Design review of a minibinder against Q9ZU90

The site on the target, the protein with UniProt accession Q9ZU90, posed a problem of mixed chemistry. Its helices presented valines, leucines and aromatic rings with serines and charged side chains set among them, so a binder had to cover a greasy surface while accommodating its polar groups. All structures and binding outcomes described here were computed, with no experimental measurement behind them.

Target sequence: MKTELEEEEEEEWRSVHEVLLIVLPYLHSLFELLSMIRVSRSLRDAIRDETALWTKLVIEPPLSSRLTDDILSEFSSKSAGKLKTLILRQCLMVTNKGLRRVVDANPLITKIIVPGCSGLTPEGIMECVESLSKNNHKLETLHINGVNGFTKQHLSALYTYLSSEGTIDLEVCPKCDEVRMIPSCSRESCNQKQRKCRGCWLCIPRCAECAVCLVGSDTESQEAACGNDDVLCLECWLVLPKCRFCNKPYCTNHSSRRHEIAITDAASRPSFECEACYYRAGTNPYEVDYQI

Starting design, a minibinder of 100 residues: TDQERINDYMQEANELQDEGNYELALLMFFLAIFISREHNDKTMVAQIYNRLATLFSQMGNHELAIWWYRFALDVATELGDQETIQDVRDELERIKSQHE

The binder began by engaging the target through helices 2, 3 and 4. On helix 2, L24, L27, M28, L31 and F34 covered a hydrophobic stretch running from target V16 to target L27. Binder E23 hydrogen-bonded to target S40 near one end of that helix, and binder R37 formed a salt bridge with target E32 near the other. Binder L26, F56 and M59 gathered around target V39, while L64, W67, W68 and F71 of helix 4 surrounded target F31. Each variant was made from, and compared with, the best design so far, called the template. Every swap was in the binder.

Variant 1. E23→A with F56→Y rendered the binder less potent at binding the target, by prediction. Binder E23 had lain against target V16, S40 and L43 and hydrogen-bonded to the serine, despite the like charge of target E12 nearby. Binder F56 had rested on target S35 and V39. The variant could not be placed reliably on the target, so there were no new contacts to inspect. Alanine cannot make the side-chain hydrogen bond, and tyrosine may have brought a hydroxyl where there was little room, but either swap could have been responsible. The starting design remained the template.

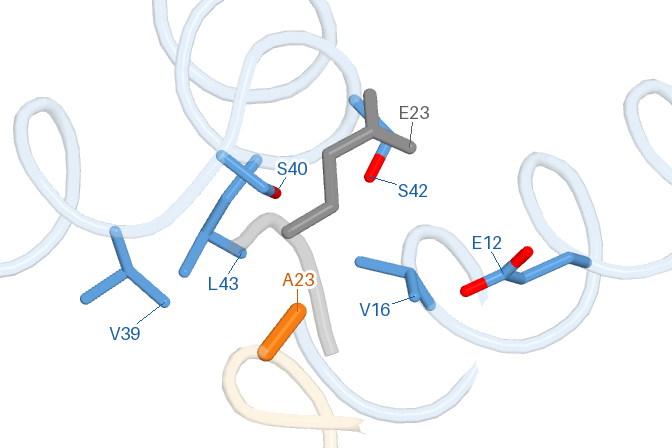
The E23→A swap near target E12, V16, S40 and L43, with the old side chain in gray, the new one in orange and target residues in blue. Here and below, any dashes link polar atoms that lie close in one sampled model; the text follows the consensus of the predictions, so the two can differ.

Variant 2. Should the binder carry L26→V and D74→Y, the prediction ran, its affinity for the target would rise. On helix 2, the smaller V26 kept target V39 but gave up target M36. On helix 4, D74 had lacked a consistent partner, whereas Y74 lay against target P61 and P62, a common pairing of aromatic and proline rings. The binder also shifted: its W67 gained target L63 and R66, its R70 approached the like charge of that arginine, and its L27 left target M36. The benefit could not be assigned to one swap, and both entered the template.

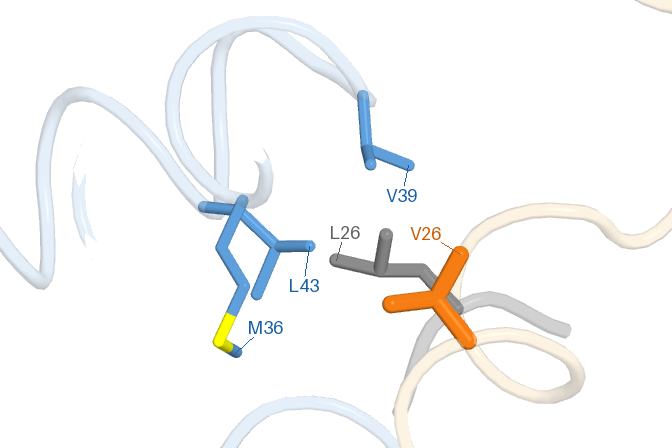
The L26→V swap beside target M36, V39 and L43.

Variant 3. I33→M with Y74→D probably improved binding, according to the model. On helix 2, M33 only grazed target E32, where isoleucine had made no lasting contact. The restored D74 gave up the target prolines and, as the binder moved again, formed a backbone hydrogen bond with target R258, though close to the like charge of target E260. Binder T77 also came to rest on target R258, while binder W67 lost target L63 and R66. Reaching this target loop may have been worth more than the tyrosine's packing. Both swaps were kept, leaving a template that differed from the start by V26 and M33.

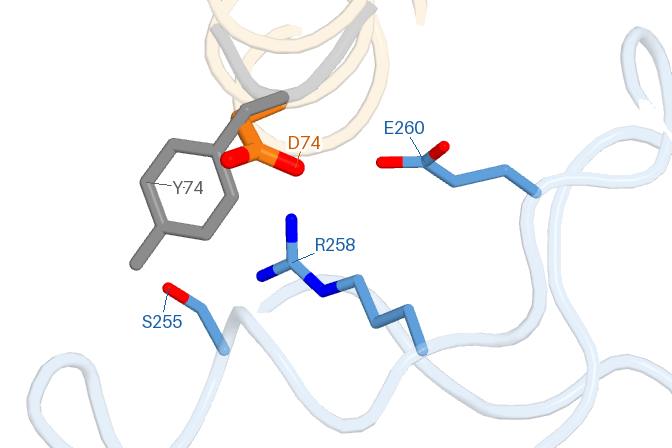
The Y74→D swap near target S255, R258 and E260, with the old binder superimposed on the new pose.

Variant 4. Predicted affinity for the variant with M33→I and Q82→I stayed about the same. Binder position 33 lost its faint touch on target E32. On helix 5, Q82 had merely brushed target S271, and I82 settled against target R269 and P270. Isoleucine suits a proline ring and the aliphatic stem of an arginine, but this packing on the fringe of the site apparently added little. Neither swap was adopted.

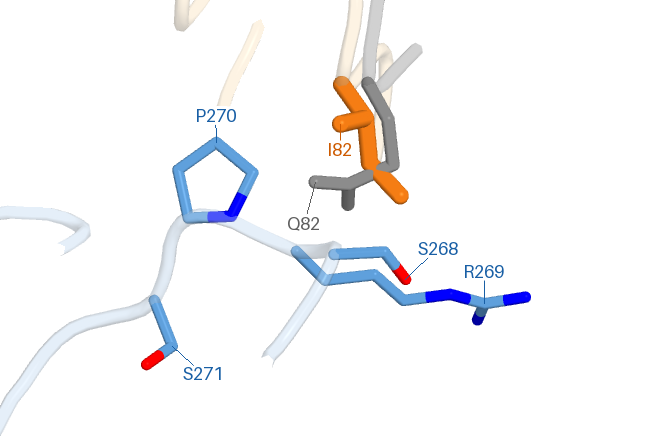
The Q82→I swap beside target S268, R269, P270 and S271.

Variant 5. For the variant with M33→I and T77→D, the modelled interface bound much as before. I33 again had no regular partner. On helix 4, T77 had leaned on target R258 and F272. In a shifted pose, D77 instead made a backbone hydrogen bond with target R258 and sat near the negative charge of target E260. The new bond may have been offset by repulsion and lost packing. The template was unchanged.

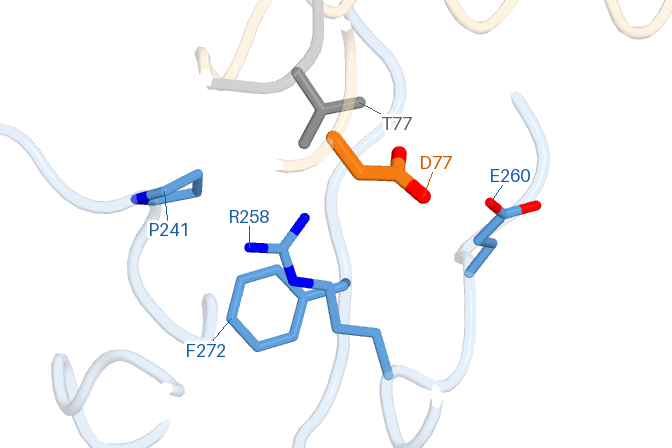
The T77→D swap among target P241, R258, E260 and F272.

Variant 6. In this model, M33→I with M59→L appeared to leave the binder better at binding the target. On helix 3, L59 lay against target V39 just as methionine had. Binder position 33 stopped grazing target E32, and binder E23 lost target L43, so the contacts alone did not explain the gain. Because M33→I had already appeared in two neutral variants, leucine was the likelier contributor. Its branched, less flexible side chain may have fitted the valine at a smaller cost in conformational freedom. Both swaps were carried forward, giving a template of V26 and L59 on the starting sequence.

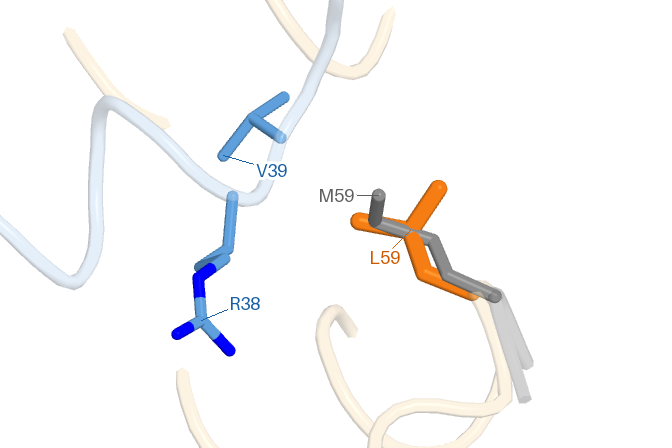
The M59→L swap next to target R38 and V39.

Variant 7. L59→M with D81→N rendered the binder less potent in the prediction. Binder position 59 touched target V39 with either side chain, and position 81, in a binder loop, had no stable target contact as either acid or amide. The result fitted a preference for leucine at 59, although an indirect effect of removing the loop's charge could not be excluded. Both swaps were dropped.

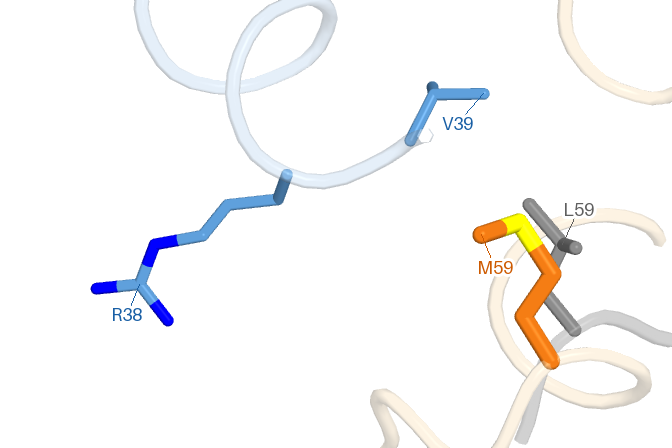
The L59→M swap next to target R38 and V39.

Variant 8. Should the binder carry L59→M and R70→L, its affinity was expected to fall. M59 still met target V39. On helix 4, L70 reached target Y290, whereas R70 had held no consistent contact. That added hydrophobic packing was not enough to make the pair favorable. A second decline involving methionine, with a different accompanying swap, strengthened the inference for leucine at 59 without isolating it. The template stood.

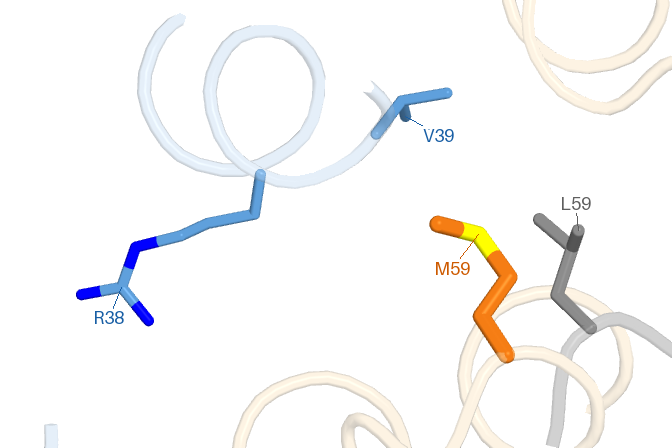
The L59→M swap, shown with target R38 and V39.

Variant 9. N40→G with F71→L probably made little difference to binding, as computed. Position 40, in a binder loop, engaged the target neither before nor after. On helix 4, L71 retained the phenylalanine's partners, target F31 and P62, and added target L63. The pose shifted, bringing binder E23, L27 and L31 onto target L43, M36 and I22 respectively, while binder W67 left target P62. An aliphatic side chain thus seemed able to replace the ring at 71, but the rearrangement brought no net benefit and neither swap was kept.

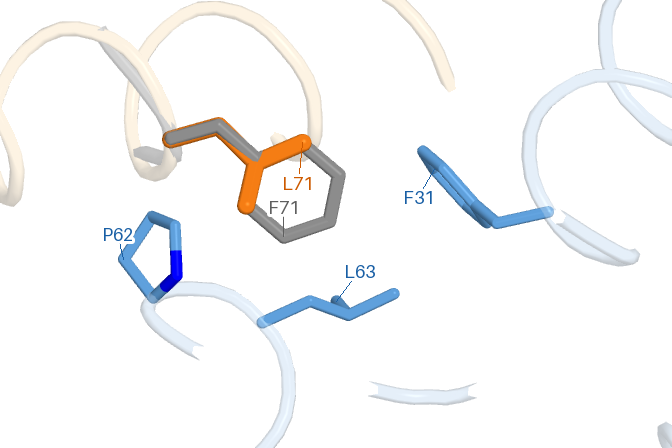
The F71→L swap among target F31, P62 and L63, with the old binder overlaid on the new pose.

Variant 10. Predicted affinity for the variant with E23→L, V26→W and W68→F went down sharply. In the template, binder E23 had hydrogen-bonded to target S40, and binder W68 had hydrogen-bonded to target S35 while lying against target F31. Neither replacement side chain could make such a bond. Tryptophan at 26 also put a bulky ring system where a small valine had met target V39. No dependable bound arrangement emerged, so lost hydrogen bonds and crowding both remained plausible causes. All three swaps were discarded.

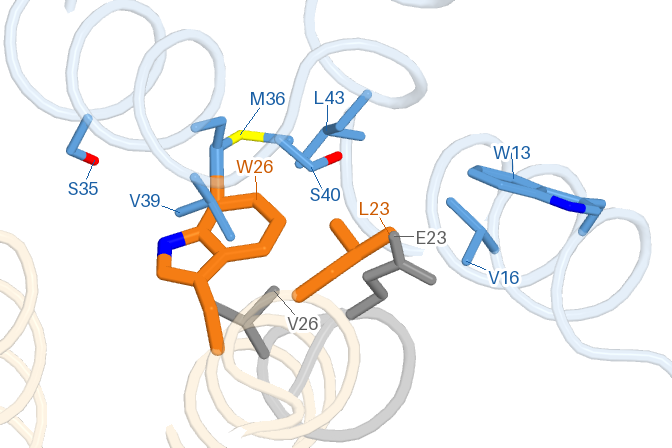
The E23→L and V26→W swaps near target V16, M36, V39, S40 and L43.

Variant 11. For the variant with L64→F, W67→Y and R70→Q, the interface was predicted to bind better. All three swaps lay on helix 4. F64 kept leucine's contacts with target F31, S35 and R38 and extended to target L34, suggesting that the larger ring filled this patch more completely. Y67 preserved the packing against target F31 and P62 and added a hydrogen bond to target R66, for which a tyrosine hydroxyl is a suitable acceptor. Position 70 had no regular partner either way, though removing a positive charge may have helped near an arginine-bearing surface. Binder Q82 also gained target I263. The three swaps joined the template together, their separate contributions unresolved.

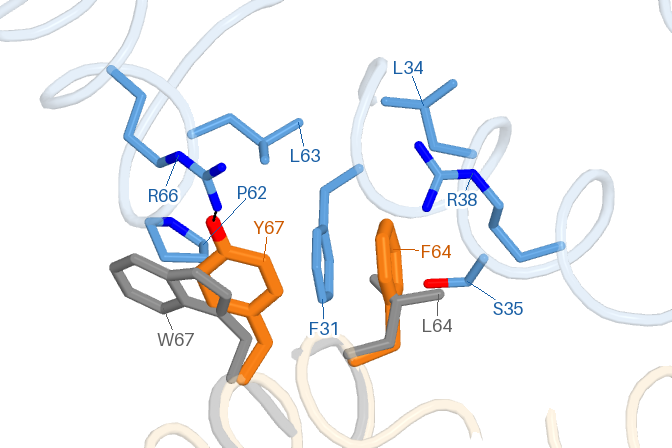
The L64→F and W67→Y swaps among target F31, L34, R38, P62 and R66, with the old binder superimposed on the new pose.

Variant 12. In this model, L59→M, Y67→W and Q70→R appeared to leave the binder worse at binding the target. W67 still covered target F31 and P62 but lacked the hydrogen bond to target R66. M59 stayed on target V39, and R70 found no lasting partner. Elsewhere, binder W68 gained target E32 and binder Q82 lost target I263. The missing hydrogen bond was a reasonable explanation, but methionine at 59 had accompanied earlier declines and could have contributed here too. The template was retained.

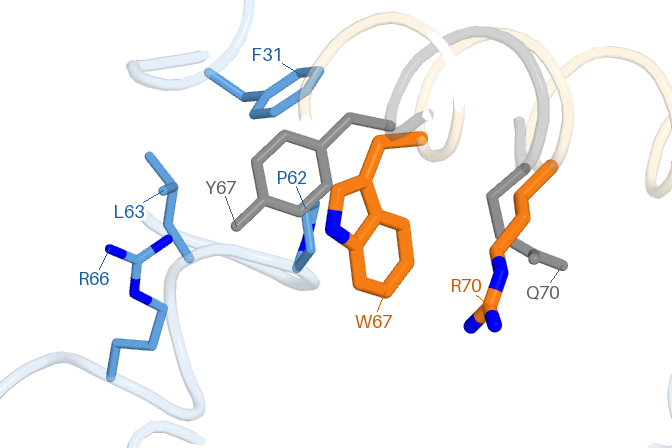
The Y67→W and Q70→R swaps near target F31, P62, L63 and R66.

Variant 13. E23→L alone rendered the binder far less potent at binding the target, by prediction. Binder E23 had lain against target V16 and S40 and hydrogen-bonded to the serine. With leucine, the model found no trustworthy placement for the binder. This single swap isolated position 23 and would have been enough to account for the large loss in variant 10. Taken with the alanine in variant 1, it suggested that glutamate supplied both a carbon stem for packing and a polar tip for the serine, a combination that neither nonpolar residue offered. The swap was rejected.

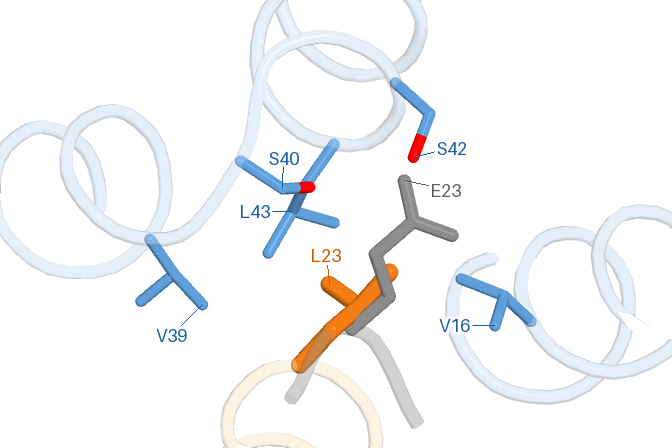
The E23→L swap among target V16, V39, S40, S42 and L43.

Variant 14. Should the binder carry N61→E, its affinity was predicted to hold roughly steady. In the loop between binder helices 3 and 4, N61 had scarcely reached target R38, whereas E61 lay along it and formed a salt bridge. Binder T77, E78 and Q82 picked up target S255, R258 and E260 respectively, and binder L24 lost target V19. The salt bridge may have done little more than repay the cost of taking two charged groups away from water. The template kept N61.

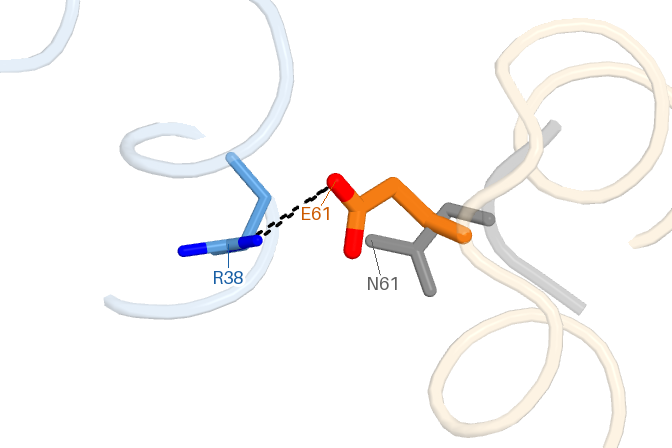
The N61→E swap beside target R38.

Variant 15. Q11→R with N61→E probably made no real difference to binding, on the model's estimate. Position 11, on helix 1, had no consistent target contact with either residue, and E61 again paired with target R38. Binder E23 gained a hydrogen bond to target S42, and binder F30 and L31 gained target V23 and V19 respectively. Against that, binder Y67 lost its bond to target R66, binder F30 left target E32, and binder Q82 left target I263. These changes may have balanced out, and neither swap was taken up.

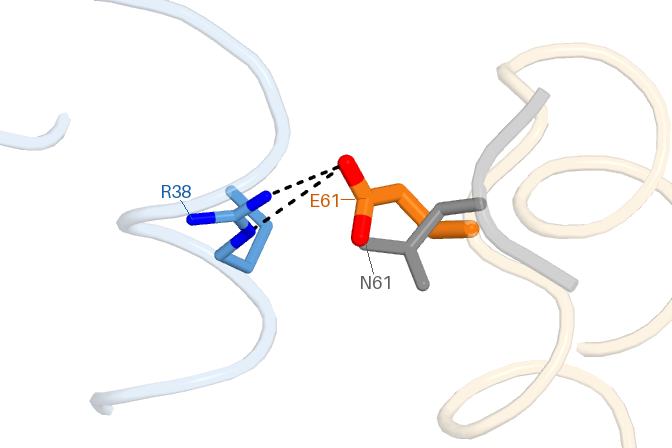
The N61→E swap, shown with target R38.

The best design overall was variant 11, which differed from the start by L26→V, M59→L, L64→F, W67→Y and R70→Q. It was predicted to bind far better than the starting design, and its interface was modelled with confidence.

Final sequence: TDQERINDYMQEANELQDEGNYELAVLMFFLAIFISREHNDKTMVAQIYNRLATLFSQLGNHEFAIYWYQFALDVATELGDQETIQDVRDELERIKSQHE

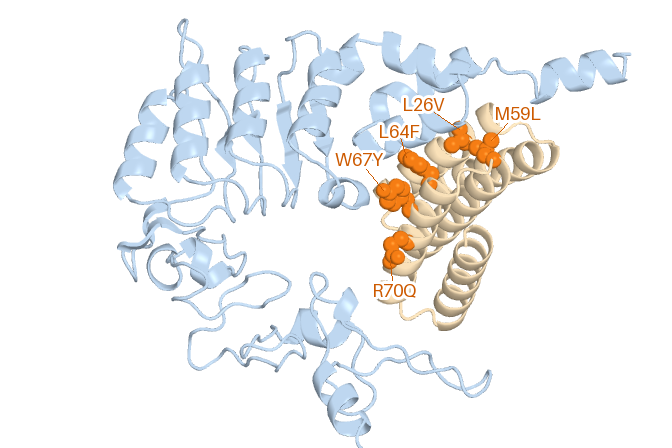
The whole final complex, with the target in pale blue, the binder in pale orange and the side chains that differ from the start as orange spheres.

The predictions favored a broad hydrophobic face with a few well-placed polar groups. The clearest preference was for glutamate at binder position 23, facing target S40. Along the rest of helix 2, the best design used L24, L27, M28, F30, L31 and F34 to cover the target's nonpolar stretch and R37 to pair with target E32, although none of these was varied. Around target V39, the favored combination was a compact valine at binder 26, phenylalanine at 56 and leucine at 59. Around target F31, it was a cluster of binder F64, Y67, W68 and F71, with the tyrosine and tryptophan also hydrogen-bonding to target R66 and S35 respectively. Leucine appeared tolerable at 71. Apart from position 23, these preferences rested on swaps made in combination.

The predictions argued most strongly against a nonpolar residue at binder 23, and more tentatively against methionine at 59. Tryptophan at 26, tyrosine at 56 and phenylalanine at 68 appeared only alongside the loss of E23, so their own effects remained unknown. Extra contacts on the periphery, whether packing from binder 82 or a salt bridge from binder 61, brought no clear predicted gain.